# Nanobody mutations at the surface of an Actinomyces DUF4878 protein

A tryptophan on a β-strand marks this site on the DUF4878 domain-containing protein from Actinomyces. Around it, helices and loops present a mixture of hydrophobic, polar and acidic side chains.

Target sequence: MRSGISRCFAHSPTGALLASANWMRWFSSQQRLPEVITTLMAEGQDRDRLARQVNDEWDGSTSSPLTINGFKVDVRGPDEVVVTLAVRTGSSSDEGLVSWPVLLRWEKGDWKVVAPANNSWGQEPVNSVAQGGFTEWNVS

Starting nanobody: DVQLQESGGGLVQAGGSLRLSCAASGSLLYFDTVGWWRQAPGKEREFVARIMVFVLKSLADSVKGRFTISIDSAENTLALQMNRLKPEDTAVYYCFAEKDGEYWGQGTQVTVSS

The two are predicted to dock like this:
Amino acid sequence: MRSGISRCFAHSPTGALLASANWMRWFSSQQRLPEVITTLMAEGQDRDRLARQVNDEWDGSTSSPLTINGFKVDVRGPDEVVVTLAVRTGSSSDEGLVSWPVLLRWEKGDWKVVAPANNSWGQEPVNSVAQGGFTEWNVS
Amino acid sequence: DVQLQESGGGLVQAGGSLRLSCAASGSLLYFDTVGWWRQAPGKEREFVARIMVFVLKSLADSVKGRFTISIDSAENTLALQMNRLKPEDTAVYYCFAEKDGEYWGQGTQVTVSS
């Protein structure tokens, strides 16, 4: 049994990339979702709103995590990185690929995912990993 | 040009089950919210169930414990499993999606006889 959600990633763009993948796996699988929100996401009113929504509405169900097929990294500063992940459901290799931008901020010794305002994550359809300009990376 | 198409409606006896499906012309992961609404004759359209941000499921109080909403990853369809159906569940059920605007399916009739 896994004992914790936090992984203490390096303070670097590579650490942010790994943190984004870790968050995507936990968040999309919905395993221990309330703890995922409080552990892996940056403090602020948008995180707190998401935590309240999860506490009020989540029915405890879980799912298979999304499959990551690629990434792009945009370093905005030493403590701020946007990792855009190319993701899909695990059962379809050629359909349903979307880009999912993940904003990460260095906070309290680790990379934390910043919750979006109004649950607007900014995902967009993508034809393929190559056409979307992603670096290929197959992680599930 | 998002297109949503429902299927699975029909006639069922009270206490029975039905499973509705909604096929989308693009990935369901694109939408911020996907869900189901229903409309009985002479009534306003009412909320049934939704999934927000692919993760957060919410159901109307009148269907909690009886209905389950899910995304079928293999088929890229939104599903509504309806168990222990009651005559008051009789309605046209609409698939719904939201991303910078609302998208609605054409609806599928569910009729629950006593």

All structures and outcomes here were computed, so each verdict reflects a prediction and not a measured affinity. Residues are numbered sequentially along each chain, without an antibody numbering scheme.

In the starting model, the binder's CDR2 lay against the target's helical residues, including Phe27, Leu33 and Val54. CDR1 and CDR3 met the target loop running from Gln123 to Pro125. The strand tryptophan is target Trp100.

Round 1. Val55Ile and Leu56Tyr, made together in CDR2, were predicted to improve binding greatly. Valine had rested against target Phe27, Gln30 and Leu33. Isoleucine left Leu33, reached Ser28 and Trp100, and made a backbone hydrogen bond to Gln30. Next door, leucine had lain against target Gln53, Val54 and Trp58, whereas tyrosine covered Phe27, Leu33 and Val54 and hydrogen-bonded to Gln53. The larger pair probably filled this hydrophobic patch better while satisfying its polar edge, though neither mutation can take the credit alone. Both were carried forward.

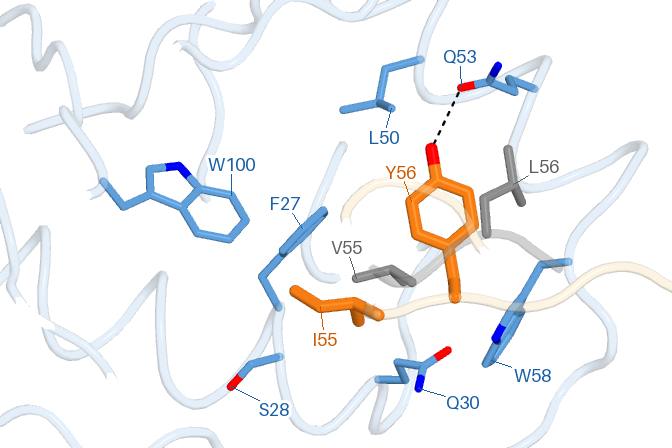
Val55Ile and Leu56Tyr, with old side chains in gray, new ones in orange, and target residues including Phe27, Gln30, Gln53 and Trp100 in blue. Only one of the repeated predictions is pictured each time, with dashes for its possible hydrogen bonds; some don't hold up in repeat predictions, and the text doesn't count them.

Round 2. Arg50Phe and Leu59Thr, also in CDR2, were predicted to impair binding severely relative to the running best. Arginine had formed a salt bridge with target Glu57, which phenylalanine only grazed. Threonine replaced leucine's packing against target Asp59 with a hydrogen bond. Loss of the charge pair is a plausible cause, but the two mutations were not tested separately.

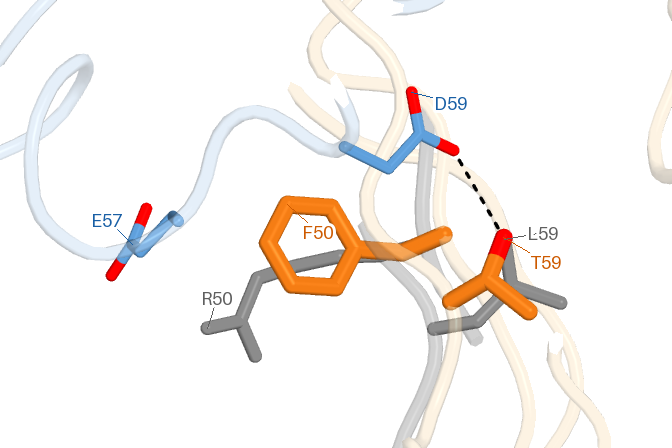
Arg50Phe and Leu59Thr beside target Glu57 and Asp59.

Round 3. The CDR2 mutation Phe54Ile was predicted to impair binding greatly. The ring had sat among target Leu66, Thr89, Val98 and Trp100. Isoleucine kept Leu66 and Trp100 but traded the others for Met24 and Ser28. A shorter, branched side chain apparently could not span the same surface.

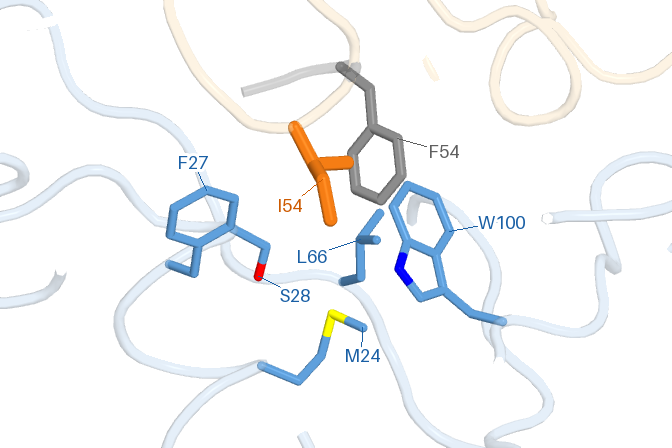
Phe54Ile, with the old binder laid onto the new pose, near target Met24, Ser28, Leu66 and Trp100.

Round 4. Tyr30Arg, in CDR1, was predicted to improve binding and became part of the running best. Arginine preserved the backbone hydrogen bond to target Gln123 and the contact with Pro125, but gave up tyrosine's packing on Glu124. That glutamate now formed a salt bridge with binder Lys99 in CDR3, while binder Ser58 and Ser73 lost hydrogen bonds. Removing the ring may have freed the carboxylate to pair, and a positive charge would be expected to suit its neighbourhood.

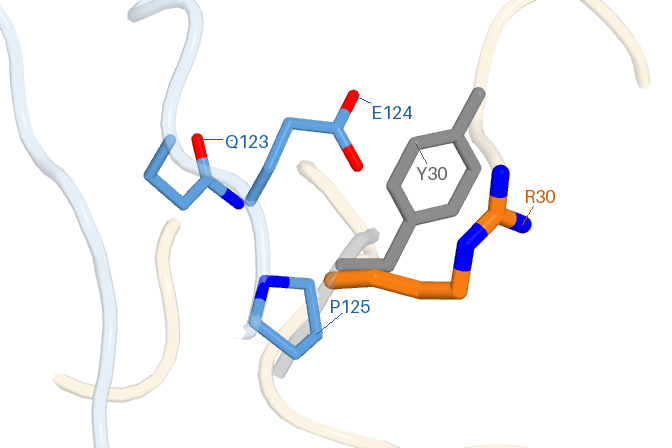
Tyr30Arg alongside target Gln123, Glu124 and Pro125.

Round 5. Asp32Asn, further along CDR1, was predicted to impair binding sharply. The aspartate had made only glancing contact with target Asn119, Ser120, Trp121 and Gln123, yet the mutant could not be placed reliably on the target. The contacts do not explain this, although the charge might have helped hold the binder's own loops in shape.

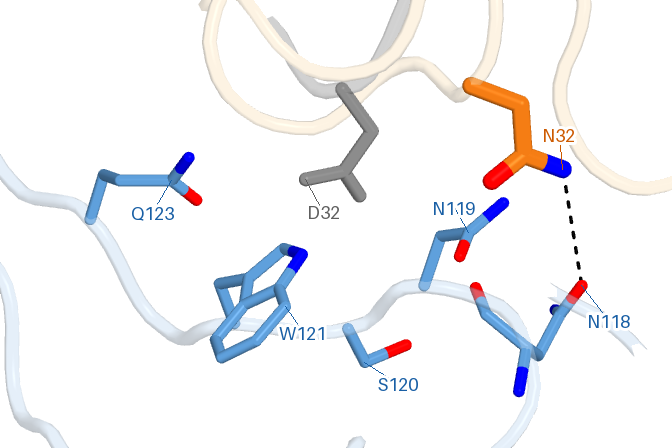
Asp32Asn near target Asn119, Ser120, Trp121 and Gln123.

Round 6. For Ile55Phe in CDR2, the prediction was heavily impaired binding. Phenylalanine retained target Phe27, Ser28 and the backbone hydrogen bond to Gln30, but exchanged packing on Gln30 and Trp100 for Leu66. The neighbouring binder Tyr56 moved off target Phe27 and Leu33 toward Glu57 and Trp58. This suggests that the ring was too bulky to share the patch with the tyrosine.

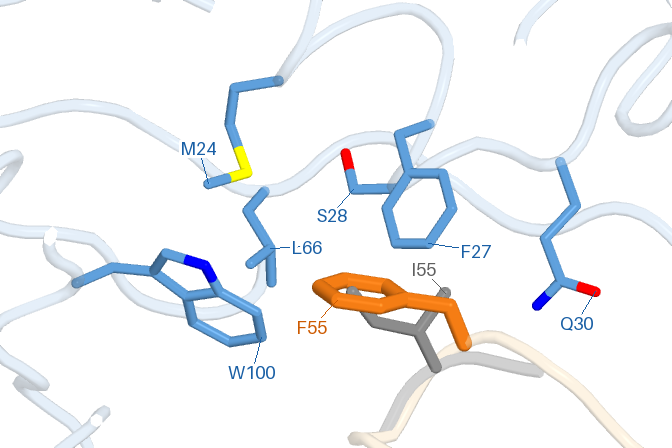
Ile55Phe among target Phe27, Ser28, Gln30, Leu66 and Trp100.

Round 7. The CDR1 pair Ser27Phe and Leu29Val was predicted to impair binding greatly. Phenylalanine kept serine's contact with target Pro125 and added Glu95. Valine still touched target Val98, but lacked leucine's contact with Gly96 and its backbone hydrogen bond to Gln123. Binder Val53 also came away from target Trp100 and Trp121. Either mutation could have altered how the loops sat.

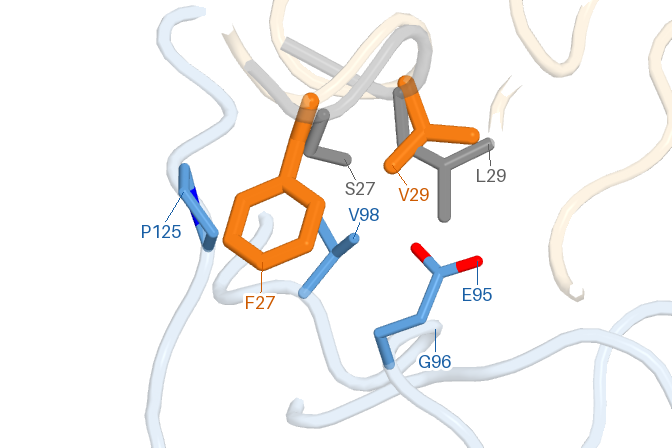
Ser27Phe and Leu29Val with target Glu95, Gly96, Val98 and Pro125.

Round 8. Lys57Pro in CDR2 was predicted to impair binding severely. Lysine had made a main-chain hydrogen bond with the backbone of target Asp59, while proline merely brushed Gln30, Glu57 and Ser61. Binder Leu59 lost its contact with Asp59 as well. Proline has no amide hydrogen and restricts backbone geometry, either of which could have broken this pairing.

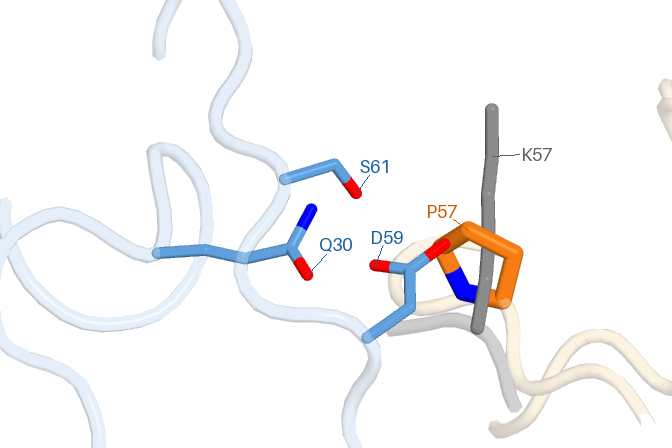
Lys57Pro near target Gln30, Asp59 and Ser61.

Round 9. Val53Gly, in CDR2, was predicted to impair binding. Valine had nestled against target Trp100, Trp121 and Gln123, a surface that glycine hardly reached. Binder Arg30 also lost its backbone hydrogen bond to Gln123. New contacts, including a hydrogen bond from binder Asp32 to target Ser120, apparently did not make up for uncovering the tryptophans.

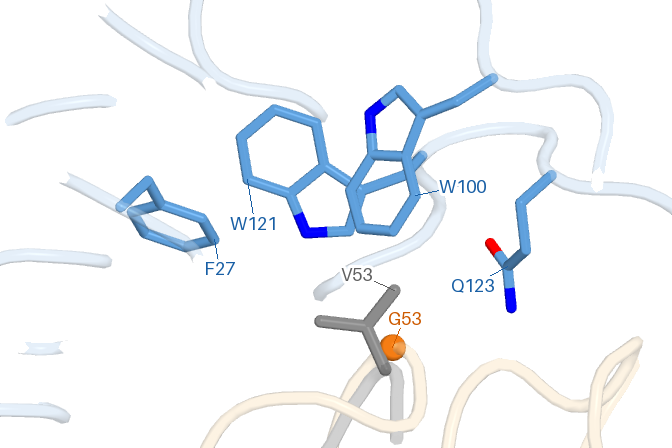
Val53Gly beside target Trp100, Trp121 and Gln123.

Round 10. Together, Arg30Lys in CDR1 and Tyr56Ser in CDR2 were predicted to impair binding greatly. Arginine had engaged target Gln123 and Pro125, and tyrosine had engaged Phe27, Leu33, Gln53 and Val54. The mutant gave no dependable model of the complex to compare. Since lysine conserves the charge whereas serine removes a whole ring, Tyr56Ser is the likelier cause, but that remains an inference.

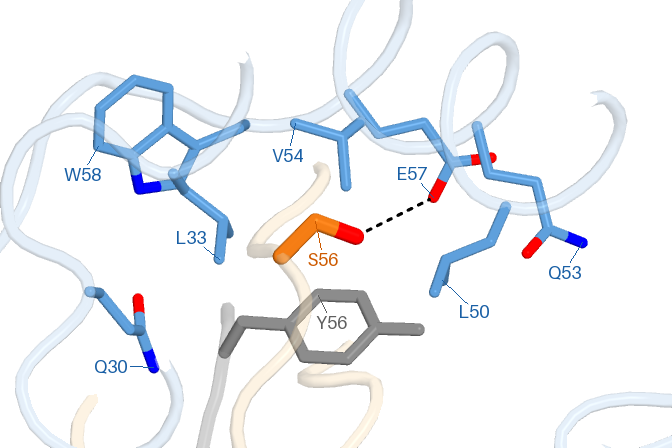
Tyr56Ser with target Leu33, Gln53, Val54 and Trp58.

Round 11. With Ser27Met in CDR1, binding was predicted to be strongly impaired. Methionine added target Gly96 to serine's contact with Pro125, but binder Leu29 lost Gly96, Val98 and its backbone hydrogen bond to Gln123. Round 7 had shown a similar disturbance, so a large side chain at binder position 27 probably displaces residue 29.

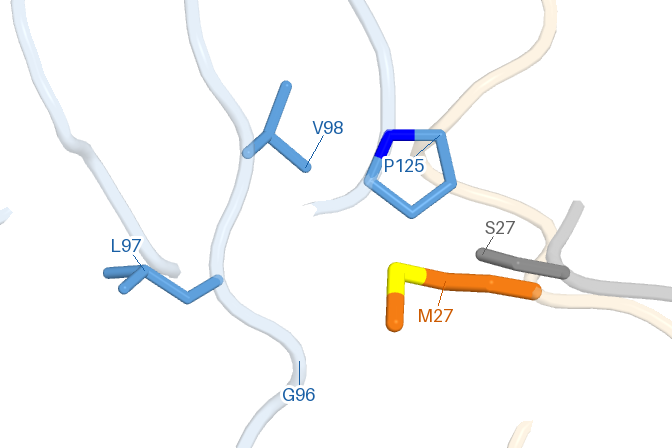
Ser27Met near target Gly96, Val98 and Pro125.

Round 12. Met52Lys in CDR2 was predicted to impair binding. Methionine had leaned on target Gln53, whereas lysine found no lasting partner despite the nearby Glu57. Binder Val53 lost target Trp100 and Trp121, and binder Arg30 lost its backbone hydrogen bond to Gln123. The position seemed to call for nonpolar packing more than for charge.

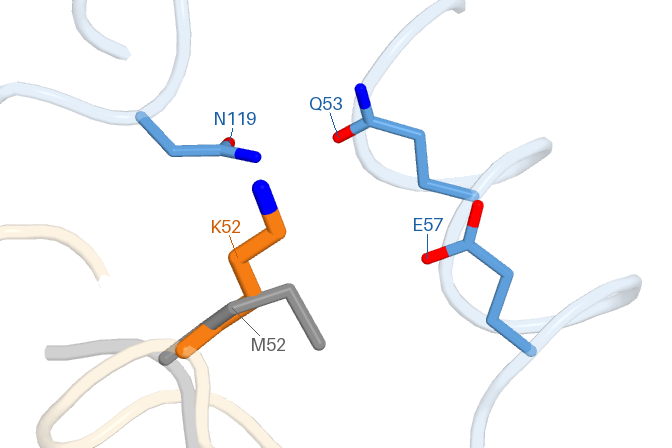
Met52Lys with target Gln53, Glu57 and Asn119.

Round 13. Met52Phe, at the same position, was predicted to improve binding and was kept. The ring held on to target Gln53 and extended to Glu57. Binder Ser58 gained hydrogen bonds to the backbone and side chain of that glutamate, and framework Ser73 regained its bond to target Thr89. A flat, rigid ring can lie along the aliphatic parts of polar side chains, and here it may have steadied the surrounding bonds.

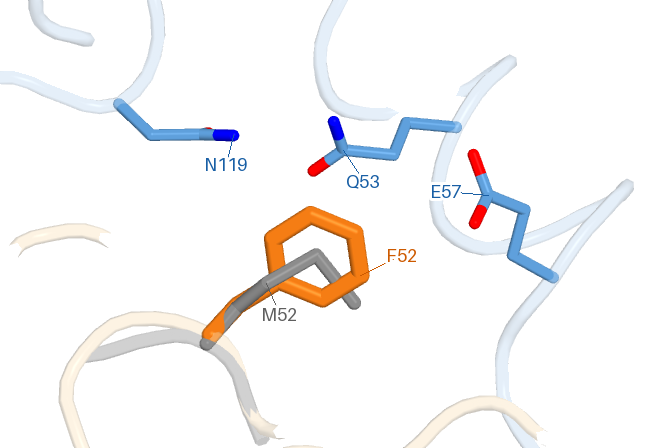
Met52Phe with target Gln53, Glu57 and Asn119.

Round 14. Phe54Met in CDR2 was predicted to impair binding greatly against the new running best. Methionine retained target Leu66, Val98 and Trp100 but not Thr89, and binder Val53 slipped off target Gln123. These changes look modest for so large an effect. Taken with round 3, they suggest that the ring's shape mattered beyond its hydrophobicity.

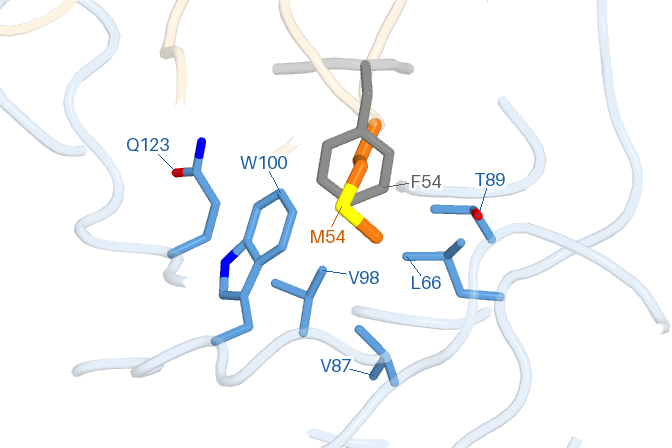
Phe54Met among target Leu66, Thr89, Val98 and Trp100.

Round 15. Arg30Tyr and Tyr56Leu, which restored starting residues in CDR1 and CDR2, were predicted to impair binding severely. By now arginine had its own salt bridge with target Glu124. Tyrosine only packed there, and the bridge from binder Lys99 disappeared too. Leucine touched target Gln53, Val54 and Trp58, giving up Phe27, Leu33 and the hydrogen bond to Gln53. Both sets of losses probably contributed, though their shares cannot be separated.

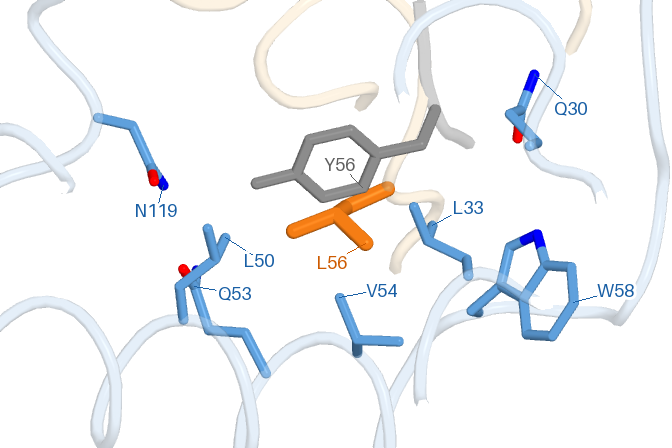
Tyr56Leu near target Leu33, Gln53, Val54 and Trp58.

The best design overall came from round 13 and carried Tyr30Arg, Met52Phe, Val55Ile and Leu56Tyr. Its interface was modelled with confidence, and its predicted binding was far better than that of the starting nanobody.

Final nanobody: DVQLQESGGGLVQAGGSLRLSCAASGSLLRFDTVGWWRQAPGKEREFVARIFVFIYKSLADSVKGRFTISIDSAENTLALQMNRLKPEDTAVYYCFAEKDGEYWGQGTQVTVSS

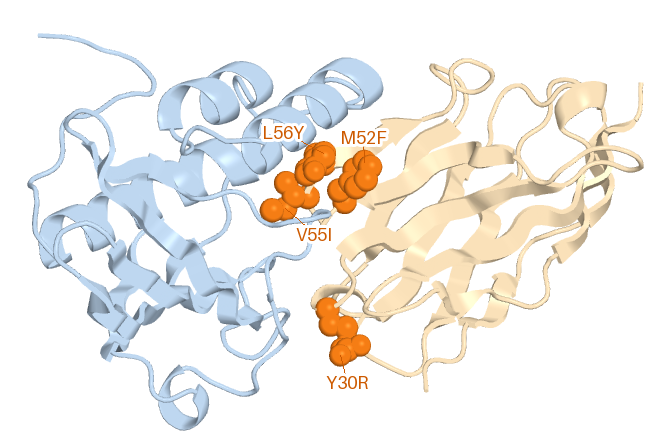
The whole final complex, with the target in pale blue, the binder in pale orange and side chains that differ from the start as orange spheres.

Against this target, the predictions favor a closely fitted hydrophobic core in CDR2. Binder Val53, Phe54 and Ile55 gather around target Trp100, with an aromatic ring preferred at 54 and branched aliphatic side chains on either side. They are flanked by binder Phe52, lying on target Gln53 and Glu57, and by binder Tyr56, which covers the helical patch and hydrogen-bonds to Gln53.

Around that core, the predictions favor positive charges facing the target's acids: binder Arg50 at Glu57, and binder Arg30 and Lys99 at Glu124. They also favor keeping binder Asp32 and the backbone hydrogen bonds to target Gln123 and Asp59. In the binder, they argue against bulk at 27, lysine at 52, glycine at 53, isoleucine or methionine at 54, phenylalanine at 55 and proline at 57. Larger side chains tended to be favored only where their neighbours could stay seated.